The target is a PqqD family protein from unclassified Elusimicrobiota.

Target sequence: MAKNTDDIFNASWKPSPDIASRKVANEIVLLNVKTSDYYSMNPTAVFVWELICKNTPLSEIIKTLAAEFGADAAKVRKDVVELVKTLESQKIISRSV

Starting nanobody binder, numbered sequentially along the chain: QVQLVESGGGSVQAGGSLRLSCAASGYTLSLYIIGWFRQAPGKEREGVAALIPSDGSAYYADSVKGRFTVSLDNAKNTVYLQMNSLKPEDTALYYCAALYFLRRDWGDSSGVSYWGQGTQVTVSA

The predicted pose of the binder on its target:
């Protein structure tokens, strides 16, 4: 768990090439172009996804979210790591190098 | 650890109403979508409704649109499913779920991170 947390935190992440995004009404919808699956995401998850698309390091994403929530950075780091694990497992993001 | 506890299930006659509750603890609500799923005997688990707590957006399966409503009580960290005009085919075990994303085709539950234990809803003719 701690080793996996450090690995996730230190890795570089990019959007999966199979994922396209579209704005539908006032929400962002993700499409997996291989499976035709559509996803709606929590706004915080969308925010993280968009920052990953801009090559923002997880350390900066965590800092930004901690400031937004007025929350402890260590707790936010844990939540972001779990989110990133989930996004990777669903092939929404992948490791860069 | 995220914990989800459903309540409010029971037996009701067709045309009746029930309200299910999902009390959530151990997480930051802004990171999850709260969904309701159900499983009837001999059938696959299917999505029913979902709520994004941070902005109140709600989503419904076609089979329940106009009859079911999801809502949030932030003070109690609880999501509700109001079920009106119940039909025998709504009989199922209903689960609360926490997920990072909602599959819009309702085809599977692979994005669910945490499940509740379920609460039974039985609708008699």
């Amino acid at each position: 768990m701690a080793k996996n947390t450090d690995d996730i935190f230190n890795a570089s992440w990019k959007p999966s090439p199979d994922i396209a995004s579209r704005k539908v009404a006032n929400e962002i919808v993700l499409l997996n172009v291989k499976t035709s699956d559509y996803y709606s995401m929590n706004p915080t998850a969308v925010f993280v996804w968009e920052l990953i698309c801009k090559n923002t390091p997880l350390s900066e994403i965590i800092k930004t979210l901690a400031a937004e929530f007025g929350a402890d950075a260590a707790k936010v780091r844990k939540d972001v790591v779990e989110l990133v694990k989930t996004l990777e497992s669903q092939k929404i993001i992948s490791r860069s190098v | 650890q995220v914990q989800l506890v459903e309540s409010g299930g029971g037996s009701v006659q067709a045309g009746g109403s029930l309200r299910l509750s999902c009390a959530a603890s151990g997480y930051t609500l802004s990171l999850y979508i709260i969904g309701w799923f159900r499983q009837a005997p001999g059938k696959e688990r299917e999505g029913v409704a979902a709520l994004i707590p941070s902005d109140g957006s709600a989503y419904y399966a076609d089979s329940v649109k106009g009859r079911f409503t999801v809502s949030l009580d932030n003070a109690k960290n609880t999501v509700y499913l109001q079920m009106n005009s119940l039909k025998p085919e709504d009989t199922a075990l209903y689960y609360c779920a926490a997920l990072y994303f909602l599959r819009r085709d309702w085809g599977d539950s692979s994005g669910v991170s945490y499940w509740g234990q379920g609460t039974q809803v039985t609708v008699s003719a």

Every structure and binding outcome here is computed, and none has been measured.

## Candidate 1: I33H

Q: What does I33H do in the binder's CDR1?

A: Predicted affinity decreases. I33 rests against target M41 and N42, whereas the histidine version cannot be placed on the target with confidence. A polar ring may be a poor substitute for an aliphatic side chain beside methionine. The starting design remains the current lead.

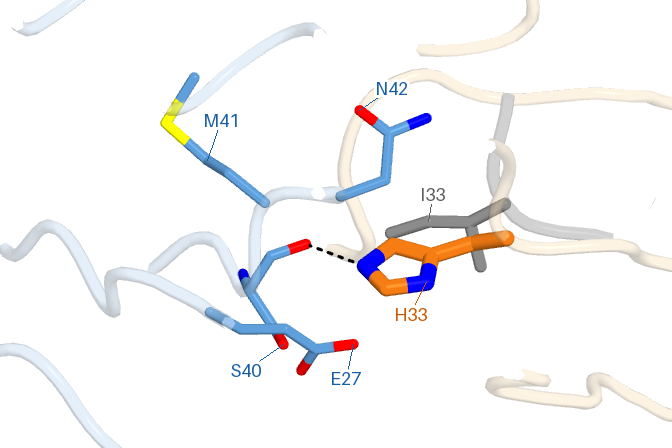
I33H beside target M41 and N42, with the old side chain gray, the new one orange and target residues blue. Each close-up shows one of several predicted models, with close polar atoms joined by dashes; the text counts only contacts that most of the models share.

## Candidate 2: L31R

Q: How does the binder respond to L31R, also in CDR1?

A: Its predicted affinity decreases, and the mutation is dropped. L31 lies against the target's helical residues T44 and D79. Arginine could in principle pair with that aspartate, but no reliable pose emerges, suggesting that the site favors hydrophobic packing over a long, charged side chain.

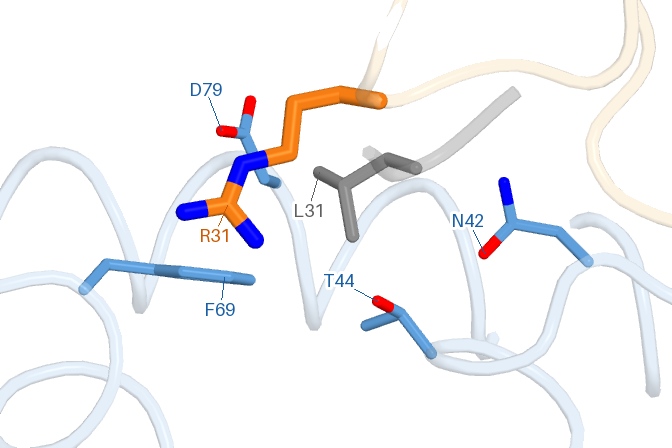
L31R laid onto the earlier design's pose, with target N42, T44, F69 and D79.

## Candidate 3: F101Y

Q: What follows from F101Y in CDR3?

A: A decrease in predicted affinity, so phenylalanine stays. Binder F101 nestles among target Y39, M41, T86, Q90 and I92. Tyrosine adds only a hydroxyl, yet the binding pose becomes uncertain. This largely hydrophobic pocket may lack room or a hydrogen-bond partner for it.

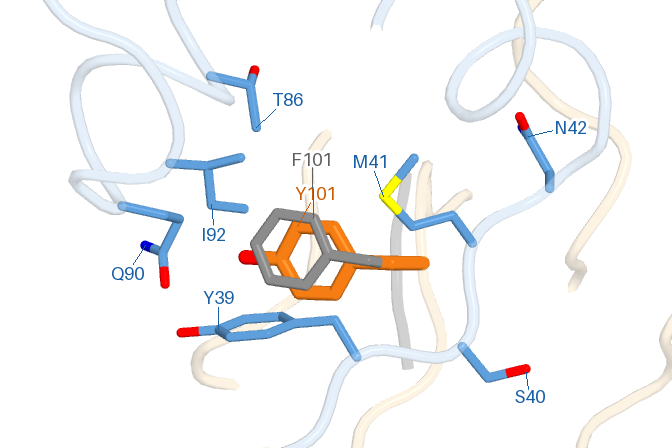
F101Y with target Y39, M41, T86, Q90 and I92.

## Candidate 4: I33M

Q: How does I33M compare with the current lead?

A: Predicted affinity is essentially unchanged. The flexible methionine keeps contact with target N42 but leaves M41. Nearby, binder S30 and Y32 lose backbone hydrogen bonds to N42, while Y32 gains a hydrogen bond to target D79. Gains and losses may roughly cancel, and the mutation is not kept.

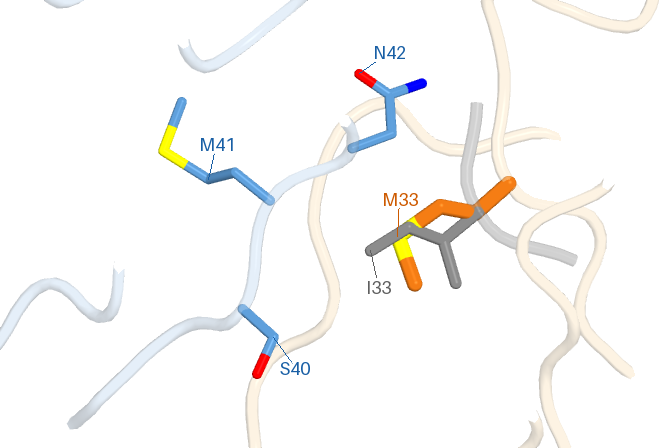
I33M with target S40, M41 and N42.

## Candidate 5: S30R, L31A, S54A

Q: What happens when S30R and L31A in CDR1 join S54A in CDR2?

A: Predicted affinity decreases, and none is retained. In the current lead, S30 makes backbone hydrogen bonds to target N42 and T44 and touches F69, L31 meets target T44 and D79, and S54 only grazes the target. The candidate has no dependable pose. Disturbing CDR1 is a plausible cause, but the mutations cannot be judged separately here.

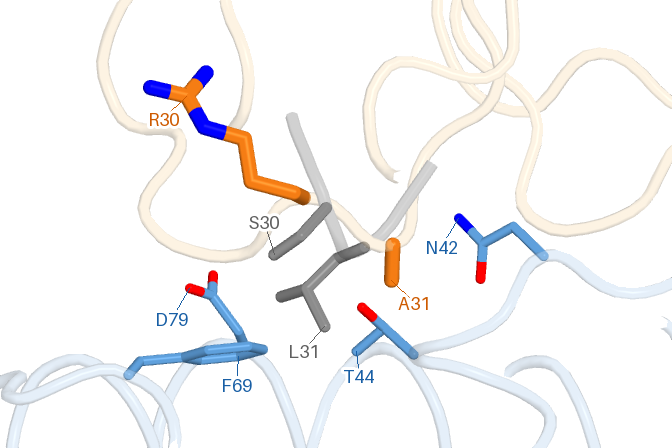
S30R and L31A with target N42, T44, F69 and D79.

## Candidate 6: I33L

Q: What is the effect of I33L in CDR1?

A: Predicted affinity increases greatly, making this the current lead. Leucine holds on to target M41 and gives up N42, while binder L29 gains a backbone hydrogen bond to target D79. Moving the side chain's branch point may let CDR1 settle differently, although the contacts hardly explain so large a gain.

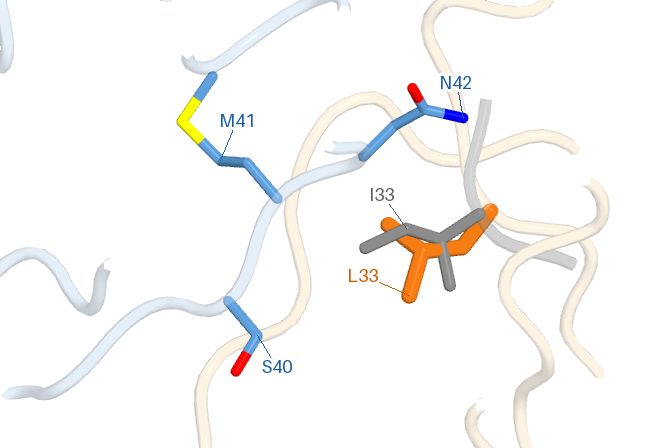
I33L with target S40, M41 and N42.

## Candidate 7: L29N

Q: How does L29N fare in the same loop?

A: Predicted affinity decreases sharply, so leucine stays. Binder L29 sits against L65, F69 and V76, a hydrophobic patch on the target's helices, with its backbone bonded to D79. Asparagine trades all this for a backbone hydrogen bond to target N42. The pose shifts, and binder L31 loses target T44 and D79. The patch probably needs a nonpolar partner to hold the loop in place.

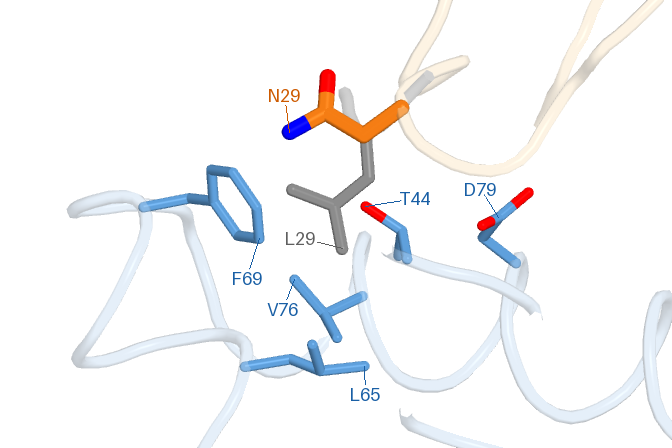
L29N with target T44, L65, F69, V76 and D79.

## Candidate 8: G111S

Q: What does G111S change in CDR3?

A: It decreases predicted affinity and is discarded. Glycine just brushes target T86, and serine makes no consistent contact. Elsewhere, target E27 loses its hydrogen bond with binder Y59 and its salt bridge with binder R104. The effect may be indirect, since glycine permits backbone shapes that serine finds costly.

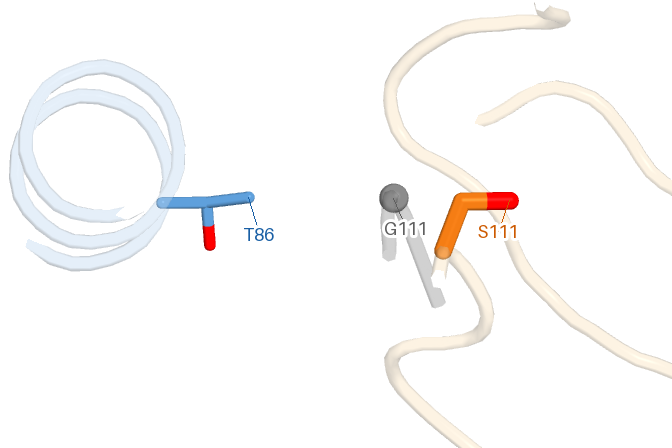
G111S with target T86.

## Candidate 9: L31A

Q: What does L31A do on its own in CDR1?

A: The decrease in predicted affinity is large, and leucine is retained. In the current lead, binder L31 reaches target T44, A45, D79 and L83. With alanine, no trustworthy pose is found. Taken with the arginine result, this suggests that the position needs both bulk and hydrophobic character.

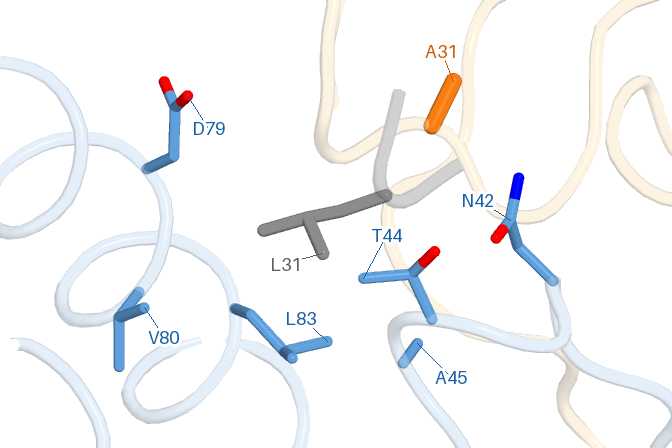
L31A laid onto the earlier design's pose, with target T44, A45, D79 and L83.

## Candidate 10: Y100E

Q: How does the binder take Y100E in CDR3?

A: Predicted affinity decreases steeply, so the mutation is dropped. Binder Y100 lies along target E82, L83 and T86 and hydrogen-bonds to E82. The glutamate version has no well-defined pose. It would bring negative charge to an already acidic helix and cover L83 poorly, either of which could contribute.

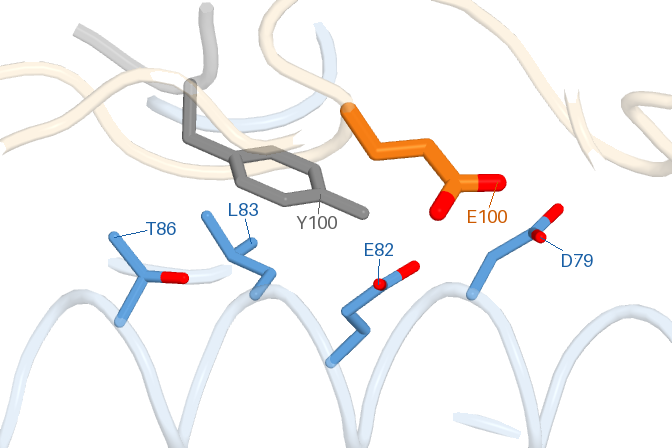
Y100E laid onto the earlier design's pose, with target D79, E82, L83 and T86.

## Candidate 11: Y100L

Q: And Y100L at the same binder position?

A: Predicted affinity holds about level. Leucine covers target E82, L83 and T86 as tyrosine does, without the hydrogen bond to E82, and binder S30 gains a backbone hydrogen bond to target T44. Nonpolar coverage of the helix therefore seems to matter more than the hydroxyl. The current lead keeps tyrosine.

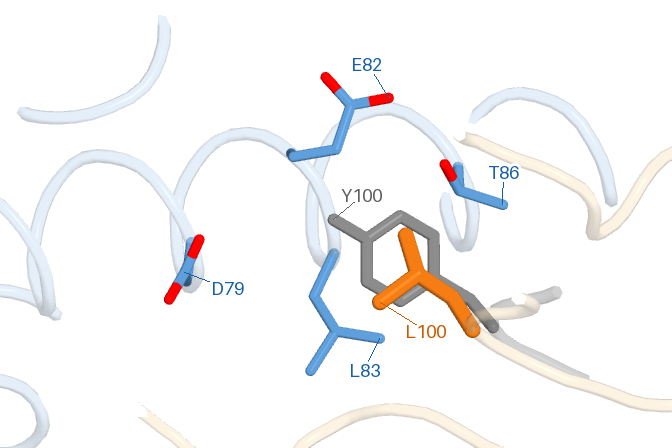
Y100L with target D79, E82, L83 and T86.

## Candidate 12: D55G

Q: What comes of D55G in CDR2?

A: Predicted affinity increases, and this candidate becomes the current lead. Aspartate only skims target P43, and glycine only skims target N26, so direct contact explains little. Binder T28 gains a backbone hydrogen bond to target D79, while binder R104 loses its backbone pairing with target Y38. Removing a charge or freeing the loop may allow better seating overall.

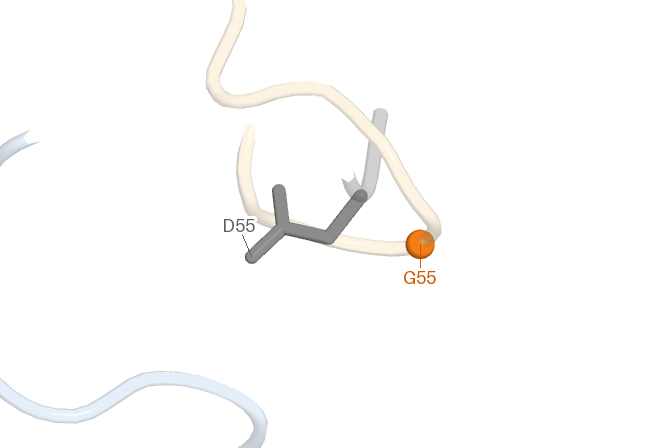
D55G with the old binder laid onto the new pose and no target residue near enough to draw.

## Candidate 13: L33I, F101L, R103K

Q: How do L33I in CDR1 and F101L and R103K in CDR3 perform together?

A: They increase predicted affinity, and all are carried forward. The restored I33 touches target M41 but not N42. L101 occupies phenylalanine's pocket, keeping target Y39, M41, L87, Q90 and I92 while losing T86. K103 forms a salt bridge with target D37, which R103 lacks in the preceding lead, and binder R104 regains its backbone bond to target Y38. CDR3 may fit the target's strand better, but no single mutation can be credited.

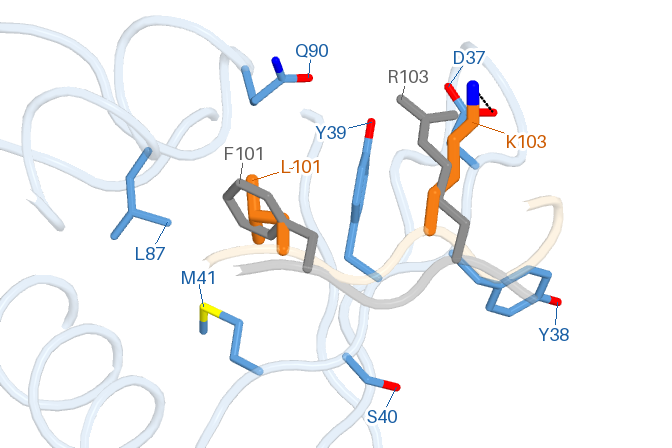
F101L and R103K with target D37, Y38, Y39, M41, L87 and Q90.

## Candidate 14: Y32M, L102R, S113N

Q: What about Y32M in CDR1 with L102R and S113N in CDR3?

A: Together they decrease predicted affinity and are set aside. M32 preserves the backbone hydrogen bond to target N42. R102 keeps the backbone pairing with target S40 but loses leucine's packing there, and N113 adds a hydrogen bond to target T86. Binder L29, meanwhile, comes away from target T44, L65 and F69. That lost packing may outweigh the new bond, though the responsible mutation is unknown.

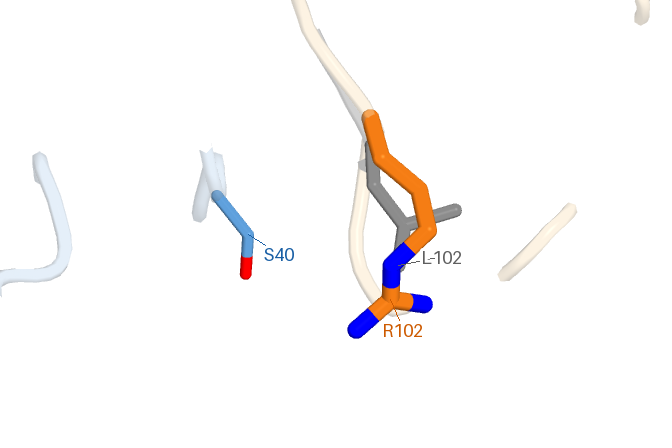
L102R with target S40.

## Candidate 15: L101M

Q: Where does L101M in CDR3 leave the binder?

A: With a large decrease in predicted affinity, so leucine stays. Methionine touches the same target residues, Y39, M41, L87, Q90 and I92, so local contacts do not explain the result. Farther off, binder T28 loses target K75 and its backbone bond to D79. The pocket may be sensitive to shape as well as hydrophobicity.

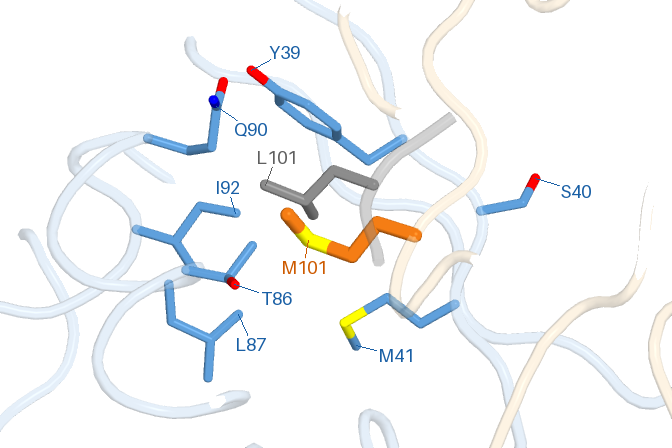
L101M with target Y39, M41, L87, Q90 and I92.

## Candidate 16: K103S

Q: What does K103S mean for the binder's CDR3?

A: Predicted affinity barely moves. Serine still touches target Y39 but gives up lysine's packing and salt bridge with target D37. That charge pair appears dispensable, perhaps because water competes for both partners. This also cautions against crediting it for the gain in candidate 13. The current lead keeps lysine.

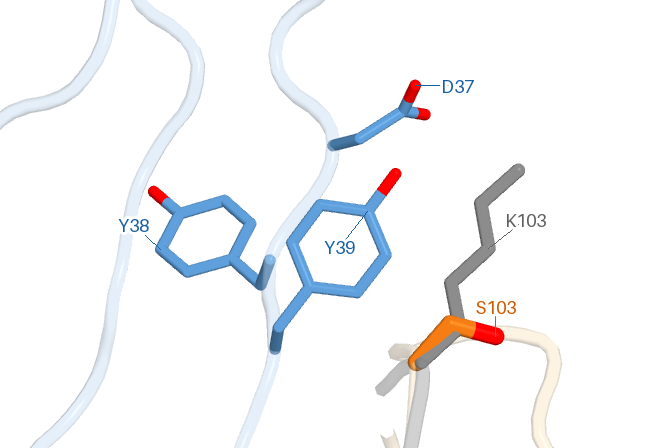
K103S with target D37, Y38 and Y39.

## Candidate 17: Y32F

Q: What results from Y32F in CDR1?

A: An increase in predicted affinity, and the mutation joins the current lead. Both residues hydrogen-bond to target N42 through the backbone, which needs no hydroxyl. Elsewhere, binder Y114 gains a hydrogen bond to target E82, while binder L29 loses target T44. The benefit may come from a subtle repositioning of the loops, since the contact at position 32 is unchanged.

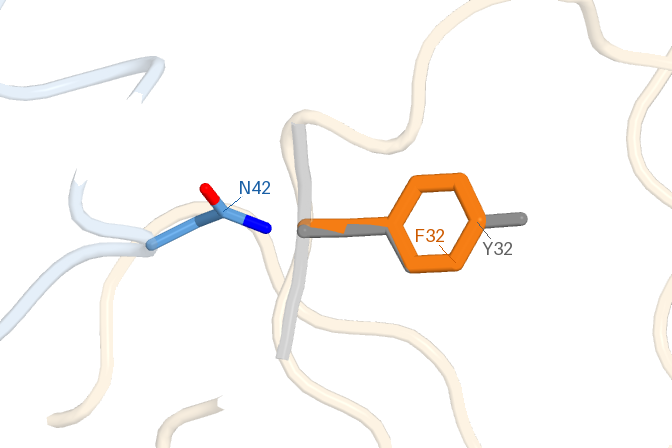
Y32F with target N42.

## Candidate 18: S57R, Y100K, R104G

Q: What is the outcome of S57R in CDR2 with Y100K and R104G in CDR3?

A: Predicted affinity decreases substantially, and none is kept. R57 replaces a hydrogen bond to target E27 with a salt bridge. K100 forms a salt bridge with target E82 and still touches L83, but loses packing on E82 and T86. G104 retains backbone pairing with target Y38 without packing against it. Binder T28 also loses target K75 and D79. The new charge pairs apparently fail to repay the lost contacts, though individual effects are unresolved.

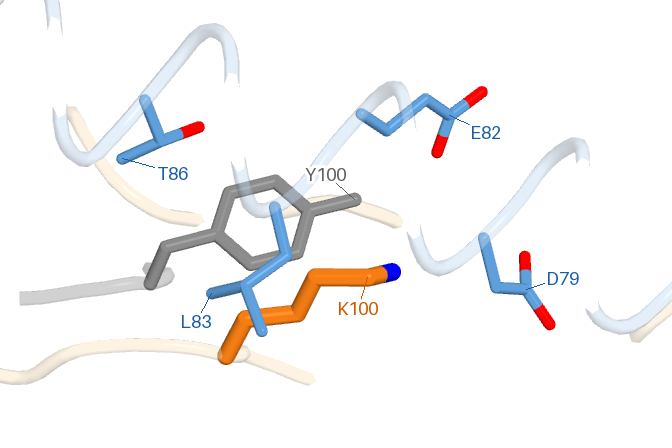
Y100K with target D79, E82, L83 and T86.

## What the predictions favor

Candidate 17 is the best design overall, with far higher predicted affinity than the start and a confidently modelled interface. It carries Y32F, D55G, F101L and R103K, with position 33 back to isoleucine.

Final sequence: QVQLVESGGGSVQAGGSLRLSCAASGYTLSLFIIGWFRQAPGKEREGVAALIPSGGSAYYADSVKGRFTVSLDNAKNTVYLQMNSLKPEDTALYYCAALYLLKRDWGDSSGVSYWGQGTQVTVSA

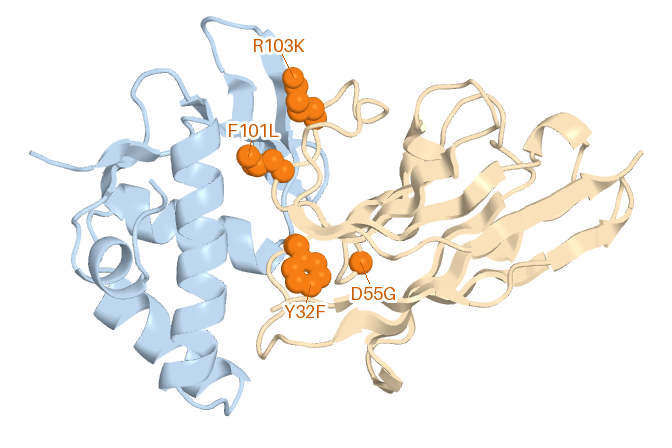
The final complex, with the target pale blue, the binder pale orange and side chains that differ from the start as orange spheres.

In CDR1, the predictions favor leucine at 29, against target L65 and F69, and at 31, against target T44, V80 and L83. Backbone hydrogen bonds to target D79 and N42 accompany this packing. Position 32 prefers phenylalanine to tyrosine. Position 33 suits a branched aliphatic residue beside target M41: leucine wins as a single change, while isoleucine serves in the final combination.

In CDR3, position 100 accepts tyrosine or leucine along target E82, L83 and T86. Position 101 takes leucine or phenylalanine in the pocket around target Y39, M41 and I92. The backbones of binder 102 and 104 pair with the target's strand at S40 and Y38, while position 103 does about as well with serine as with lysine. Glycine is favored at binder 111 and, in CDR2, at 55.

The predictions argue against a polar residue at binder 29, a tiny or charged one at 31, histidine at 33, an acid at 100, and tyrosine or methionine at 101. Overall, they favor well-fitted hydrophobic side chains and backbone hydrogen bonds over salt bridges gained at the expense of packing.